Client: My target is a polymerase nucleotidyl transferase domain-containing protein from Cyanobacteriota. The site spans helices, strands and loops, mixing charged and hydrophobic residues.

Target: MGTPQPEALRREPPAKTLGAGLEAPEIAAALARLRLDPDVQEIRLFGSRARGEARPGSDLDLLLILKGSLTPERERQLRARTRALLLPLLPVDLDLLISDAATTSHWAGSRWHVLGHIHREGVRLDGA

Starting antibody Fv: VH: QVQLVQSGAEVKKPGSSVKVSCKASGGILKRRQVSWVRQAPGQGLEWMGGIIPIFRPINYAQKFQGRVTITADESSAYMELSSLRSEDTAVYYCATGSLFNLPTLLDYWGQGTLVTVSS VL: DIQMTQSPSTLSASVGDRVTITCRASQNVDDDIAWYQQKPGKAPNLLIYKTNVLQTGVPSRFSGSGSGTEFTLTISSLQPDDLATYYCQQLQDDRTFGQGTKVEVK

Modelled complex:
């Protein structure tokens, strides 16, 4: 069975999408660099910022979807370099979920699973 | 470690409602799913529903749809069961699972709250 | 709802015995299965998730196997600390539990 990519997510530039407290152009530039990472297929914003309900202190909640299969090694490496890139720039906490396309597709229709919620409510962040 | 502390035992009459609370150390629940599971005396575990606070949507087991309300904030979750019957006499547990390491599952449980429904 | 049926309902065994508990799903649940242990008067504890992955701190005598609709929990050599009731749970949307298997000393 194939792994279709649903078309439900909106696409917006990172600076416009992130909302209150995260307007600094350095943050958007870092996300654009992350989107170009050779292991990254897609970045999705979720949580209050994706819903348009963020306060300036609201967390930045991101899903990274890997190209190819998720392994513990690949997850650790991507998490580490993503945190190194973003944490020095962020005035808020970073909540970072890492998945691959197959797992994301497996749970996309779930009413309960976090990946199902992100599928329905998340915002796809385009690279620069 | 996650510690979940639930409110105390309750004795209720048929037709009334009960609200059980589940408290965790500050902020931890916003990064976790919270489920409510009950266990009638001498019986098995029954999943009632759950919440992922970061998304607000709630999922209820079909059996409890219409009678159960689950809410949460960053440090506490609540379950309210209405129109109580004697069959609702049970120990009610809250339980959590991480959102950040897939799959999500119930790795920490509260101590349980006995609700007795009797006339 | 996906129905989960455990067998046996009660199992008597001696310390050192190999114990096998079976859980059958009414439809395919892939490998989305967890197993829990519950001792009298206590909340359940997670043992195994994703069919066969041991939770941190769970002794290696516990193992899980299966796929699709049929799953097993095995205790390779029963210890006194393992006397408990065991539950499977499917982790799809309705997240139903099996009815439980009580393990008793023979």
């Amino acid at each position: 069975m194939g792994t279709p990519q649903p078309e439900a997510l909106r696409r917006e530039p990172p600076a416009k999408t992130l909302g209150a407290g995260l307007e600094a152009p350095e943050i958007a530039a870092a996300l654009a660099r992350l989107r170009l990472d050779p292991d990254v297929q897609e970045i999705r914003l979720f949580g209050s910022r994706a819903r348009g309900e963020a306060r300036p202190g609201s967390d930045l909640d991101l899903l990274l979807i890997l190209k190819g299969s998720l392994t513990p090694e690949r997850e650790r490496q991507l998490r580490a370099r993503t945190r190194a890139l973003l944490l020095p720039l962020l005035p808020v906490d970073l909540d970072l979920l890492i998945s691959d396309a197959a797992t994301t597709s497996h749970w996309a229709g779930s009413r309960w699973h976090v990946l199902g919620h992100i599928h329905r409510e998340g915002v796809r962040l385009d690279g620069a | 470690q996650v510690q979940l502390v639930q409110s105390g035992a309750e004795v209720k009459k048929p037709g009334s409602s009960v609200k059980v609370s589940c408290k965790a150390s500050g902020g931890i629940l916003k990064r976790r799913q919270v489920s409510w599971v009950r266990q009638a005396p001498g019986q098995g575990l029954e999943w009632m529903g759950g919440i992922i606070p970061i998304f607000r949507p709630i999922n209820y087991a079909q059996k409890f749809q219409g009678r159960v309300t689950i809410t949460a904030d960053e440090s506490s979750a609540y379950m309210e069961l209405s129109s109580l019957r004697s069959e609702d006499t049970a120990v009610y547990y809250c339980a959590t699972g991480s959102l950040f390491n897939l799959p999500t599952l119930l790795d920490y449980w509260g101590q349980g709250t006995l609700v007795t429904v009797s006339s | 709802d996906i129905q989960m049926t455990q067998s046996p309902s009660t199992l008597s065994a001696s310390v050192g015995d190999r114990v096998t508990i079976t859980c059958r799903a009414s439809q395919n649940v892939d490998d989305d299965i967890a197993w829990y242990q519950q001792k009298p008067g206590k909340a359940p504890n997670l043992l195994i998730y994703k069919t066969n992955v041991l939770q941190t701190g769970v002794p290696s005598r516990f193992s899980g196997s299966g796929s699709g609709t049929e799953f097993t929990l095995t205790i390779s050599s029963l210890q006194p600390d393992d006397l408990a009731t065991y539950y499977c749970q499917q982790l799809q949307d309705d997240r139903t539990f099996g009815q439980g298997t009580k393990v008793e000393v023979k």

Consultant: The structures and binding effects here are all computed, and confirming them would take experiments. Numbering is sequential along each chain. Antibody residues carry VH or VL; all others are the target's. Each candidate is built on and compared with the incumbent, the best design so far.

Client: What does VH V34L/G50P/F55N do?

Consultant: Predicted binding is greatly reduced. In CDR-H2, VH Phe55 originally nestles against Phe46, Val114, His117 and Ile118, while VH Val34 and VH Gly50 graze Trp112. The candidate cannot be placed reliably. Losing a hydrophobic side chain or straining the backbone with proline might be responsible.

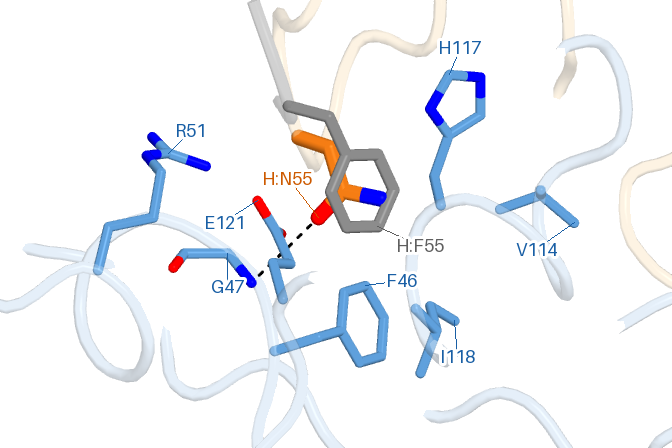
VH F55N is shown near Phe46, Val114 and His117, with the old side chain gray, the new one orange and target residues blue. Throughout, dashed lines are the polar contacts of just the one model drawn; some don't hold up in repeat predictions, and the text doesn't count them.

Client: And VL D93N/R95L?

Consultant: Predicted binding is essentially unchanged, so the starting design stays. In CDR-L3, VL Asp93 forms a salt bridge with Arg111 and hydrogen bonds to Ser110 and the Arg111 and Trp112 backbone. Asparagine gives these up, while leucine keeps VL Arg95's contact with Trp112. The contacts don't explain why this costs so little.

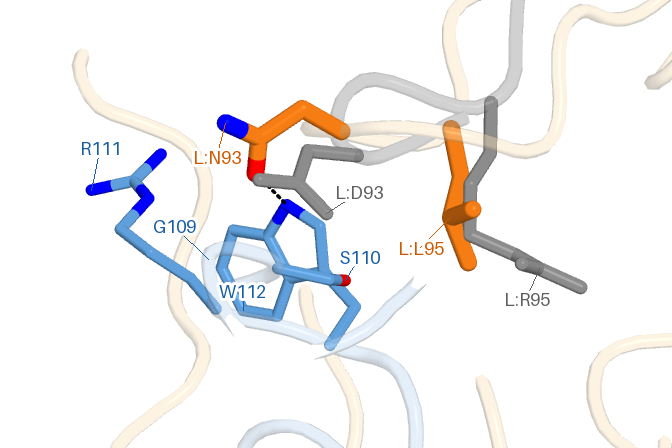
VL D93N/R95L appears beside Ser110, Arg111 and Trp112.

Client: How about VH T104W with VL D32N?

Consultant: The predicted effect is negative. VH Thr104 only brushes His113, and tryptophan gains packing against Trp112. However, VL Asn32 loses the aspartate's hydrogen bond to His106 and its contact with Trp107, and VL Asp30 also leaves His106. Such losses may outweigh the gain.

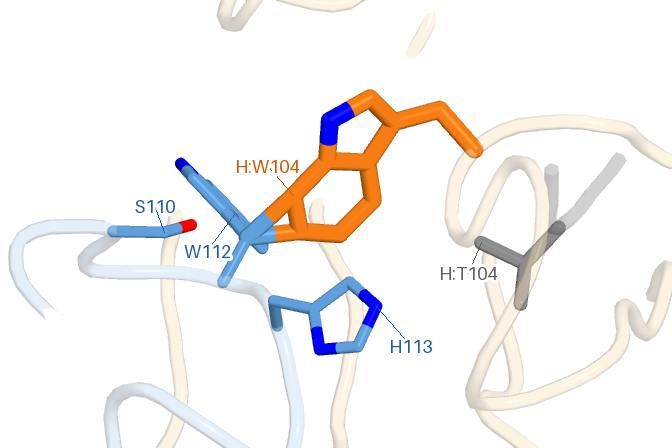
VH T104W is shown near Trp112 and His113, with the old binder laid onto the new pose.

Client: What happens with VL D32A/D93Y?

Consultant: This pair is expected to reduce affinity. Both aspartates' hydrogen bonds disappear, as does the Arg111 salt bridge; alanine hardly reaches Trp107, and tyrosine only skims Trp112. New contacts, including a hydrogen bond from VL Asp30 to His106, apparently fail to compensate.

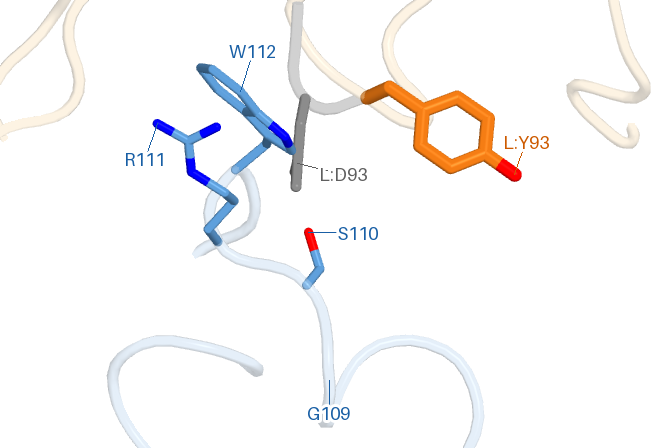
VL D93Y appears beside Ser110, Arg111 and Trp112.

Client: And VH F55V/F100R/T104N?

Consultant: Predicted binding is improved, making this the incumbent. VH Val55 lets go of Ile118 but keeps Phe46, Val114 and His117. In CDR-H3, VH Arg100 trades phenylalanine's contact with Leu96 for a salt bridge to Glu75, and lies against Arg79 despite their like charges. VH Asn104 meets His113 more fully than threonine. The salt bridge plausibly helps, but no replacement can be credited alone.

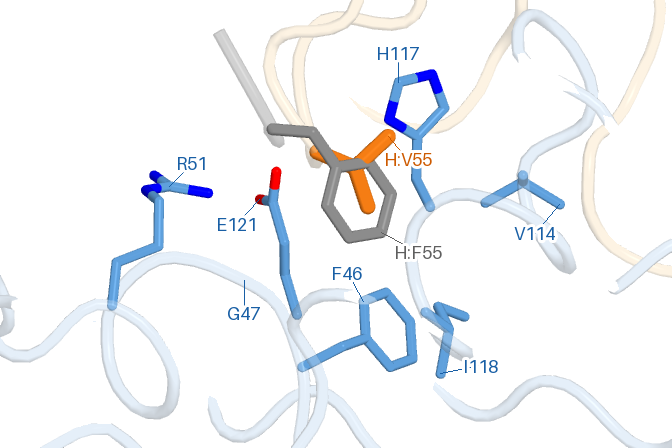
VH F55V is shown with Phe46, Val114, His117 and Ile118.

Client: What does VH P103T do?

Consultant: It is predicted to boost binding and is carried forward. Both side chains scarcely touch His113, but the neighbours gain hydrogen bonds: a backbone bond between VH Leu102 and His113, and a bond from VH Asn104 to Trp112. Removing proline's rigid ring probably lets CDR-H3 settle more favorably.

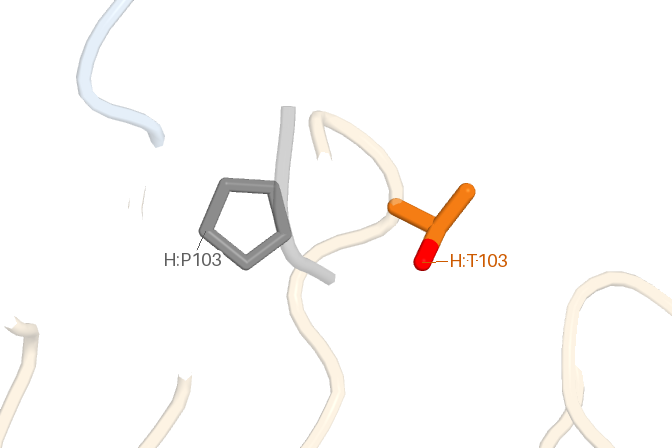
VH P103T is shown with no target residue close enough to draw.

Client: How does VH P57L fare?

Consultant: Predicted binding stays about level, and the incumbent remains. Leucine retains proline's contact with His117 and also reaches Trp112. Around that tryptophan, VL Asp93 and VL Arg95 gain contacts while VH Gln33 and VH Asn104 lose theirs, perhaps an even trade.

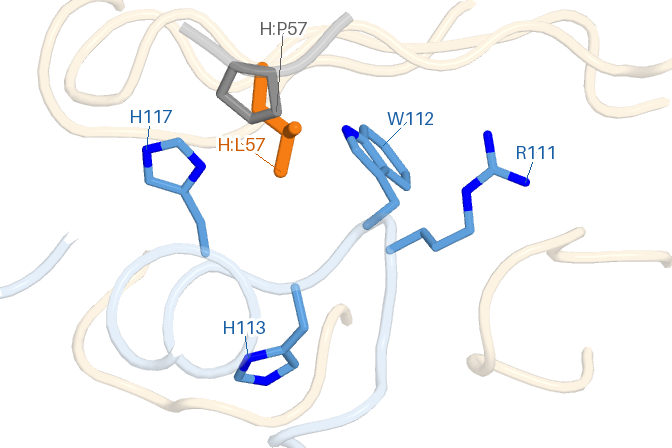
VH P57L appears near Trp112 and His117.

Client: And VL R95N?

Consultant: The predicted effect is neutral, so arginine stays. The shorter asparagine largely withdraws from Trp112, while framework residue VH Trp47 picks up contact there and CDR-H3 loses packing against His113. Together with the earlier leucine candidate, this suggests a tolerant position.

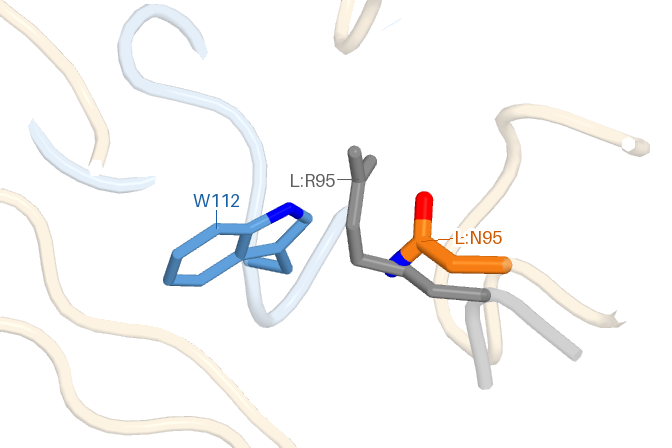
VL R95N is shown beside Trp112.

Client: What about VH I54Y/N59V/R100E?

Consultant: These replacements are predicted to diminish binding. VH Ile54 fits against Phe46, Asp61 and Asp95, whereas tyrosine merely grazes Arg51, possibly because its ring fits poorly. VH Val59 preserves contact with Trp112, and VH Glu100 pairs with Arg79 in place of arginine's bridge to Glu75. Their individual effects cannot be separated.

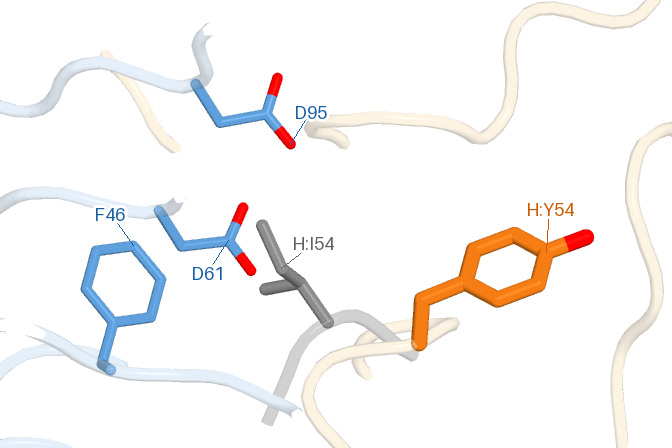
VH I54Y appears with Phe46, Asp61 and Asp95.

Client: And VH I52V/V55T?

Consultant: Predicted binding is reduced. VH Val52 still meets Trp112, and VH Thr55 still meets Phe46 and His117, but both positions lose Val114. A shorter side chain alongside a more polar one probably covers this hydrophobic patch less well.

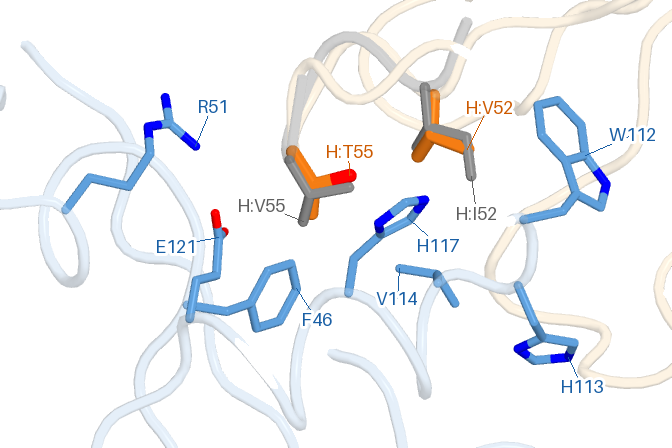
VH I52V/V55T is shown near Phe46, Trp112, Val114 and His117.

Client: What does VH L99F do?

Consultant: Its predicted effect is negative. Phenylalanine keeps leucine's contact with Val114 and adds Phe46 and Leu97, so the contacts don't explain the decline. Crowding is possible: touching more of the target need not mean fitting it better.

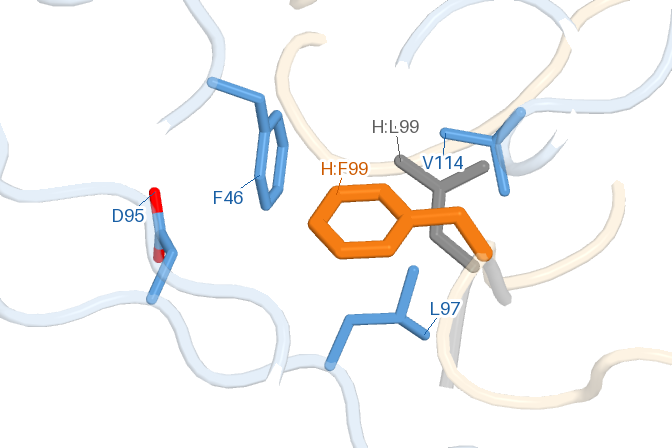
VH L99F appears beside Phe46, Leu97 and Val114.

Client: And VH L99M?

Consultant: It is also expected to reduce affinity, although methionine rests against Val114 as leucine does. Since both an aromatic ring and a flexible, unbranched chain fare worse, I infer that leucine's compact, branched shape suits this spot.

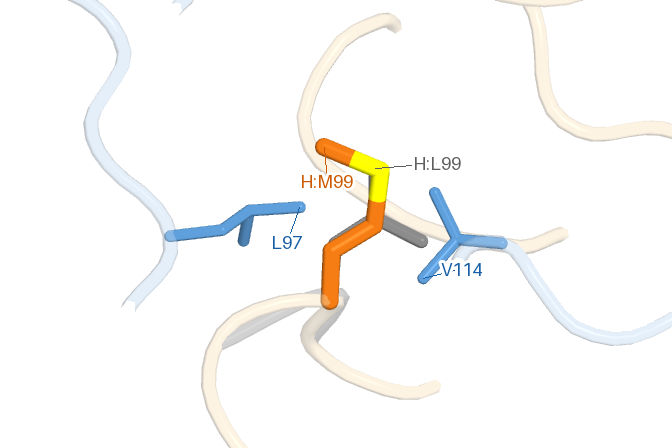
VH L99M is shown with Leu97 and Val114.

Client: How about VH I54K/P57L?

Consultant: The pair is expected to enhance affinity and becomes the incumbent. Where isoleucine offers only packing, VH Lys54 forms salt bridges with Asp59, Asp61 and Asp95, matching a positive charge to an acidic cluster. VH Leu57 contacts Trp112 in place of proline's His117. Because VH P57L alone is neutral, lysine is the likely driver, though the replacements may cooperate.

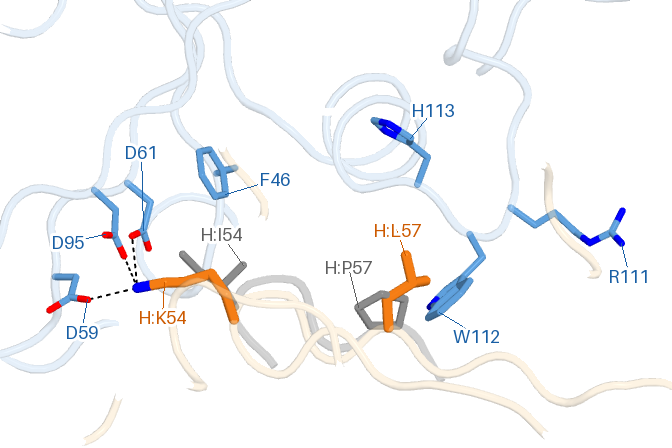
VH I54K/P57L appears with Asp59, Asp61, Asp95 and Trp112.

Client: What happens with VH L102V and VL D32Y?

Consultant: Predicted binding is reduced. The smaller VH Val102 keeps Leu115 and the backbone hydrogen bond with His113, but loses packing against Ser99 and His113 and the backbone bond with Trp107. VL Tyr32 lies against His106 and Trp107, with its hydrogen bond moving to the latter. Salt bridges from VH Arg31 to Asp95 and VH Arg100 to Glu75 also vanish, suggesting a wider disturbance.

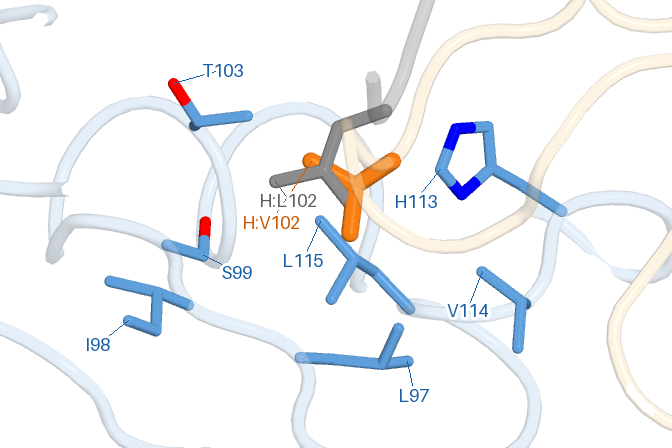
VH L102V is shown near Ser99, His113 and Leu115.

Client: And VH N101S with VL Q92L?

Consultant: Predicted binding is about unchanged, so neither is kept. Neither VH Asn101 nor its serine replacement holds a lasting target contact. VL Leu92 sits against Trp107, which glutamine only brushes, but the pair shows no net benefit.

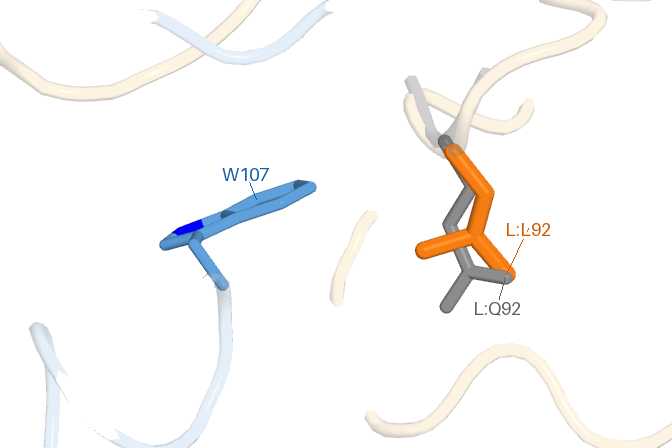
VL Q92L appears beside Trp107.

Client: Which design is best overall?

Consultant: The one carrying VH I54K/F55V/P57L/F100R/P103T/T104N, with VL unaltered. Its predicted binding is greatly improved over the start, and its interface is modelled with confidence.

Final design: VH: QVQLVQSGAEVKKPGSSVKVSCKASGGILKRRQVSWVRQAPGQGLEWMGGIIPKVRLINYAQKFQGRVTITADESSAYMELSSLRSEDTAVYYCATGSLRNLTNLLDYWGQGTLVTVSS VL: DIQMTQSPSTLSASVGDRVTITCRASQNVDDDIAWYQQKPGKAPNLLIYKTNVLQTGVPSRFSGSGSGTEFTLTISSLQPDDLATYYCQQLQDDRTFGQGTKVEVK

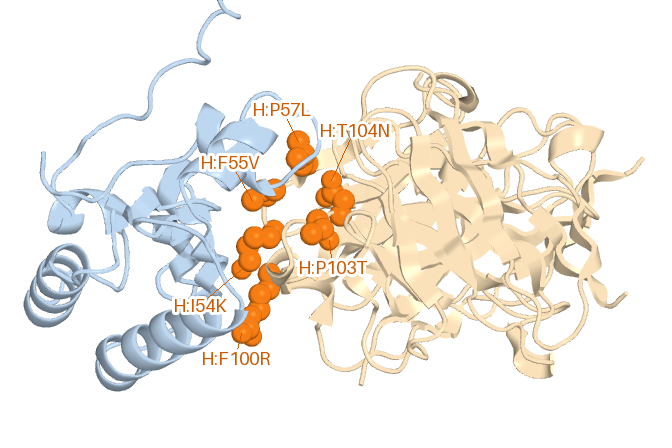
The final complex shows the target in pale blue and the binder in pale orange, with side chains that differ from the start as orange spheres.

Client: So what does this target want from a binder?

Consultant: The predictions favor positive charges facing its acidic residues: VH Lys54 at Asp59, Asp61 and Asp95, supported by VH Lys30 and VH Arg31, with VH Arg56 at Glu53 and VH Arg100 at Glu75. They also favor branched hydrophobic side chains over Phe46, Trp112, Val114 and Leu115, supplied by VH Ile52, VH Val55, VH Leu99 and VH Leu102. In CDR-H3, VH Thr103 is preferred to proline, apparently helping its neighbours form hydrogen bonds.

VL Asp32 is worth keeping beside His106 and Trp107, since every candidate replacing it fares worse, although always with another replacement present. VL Arg95 looks more forgiving. The predictions argue against phenylalanine or methionine in place of VH Leu99 and, less directly, against polar replacements for VH Val55 or shortening VH Ile52 and VH Leu102.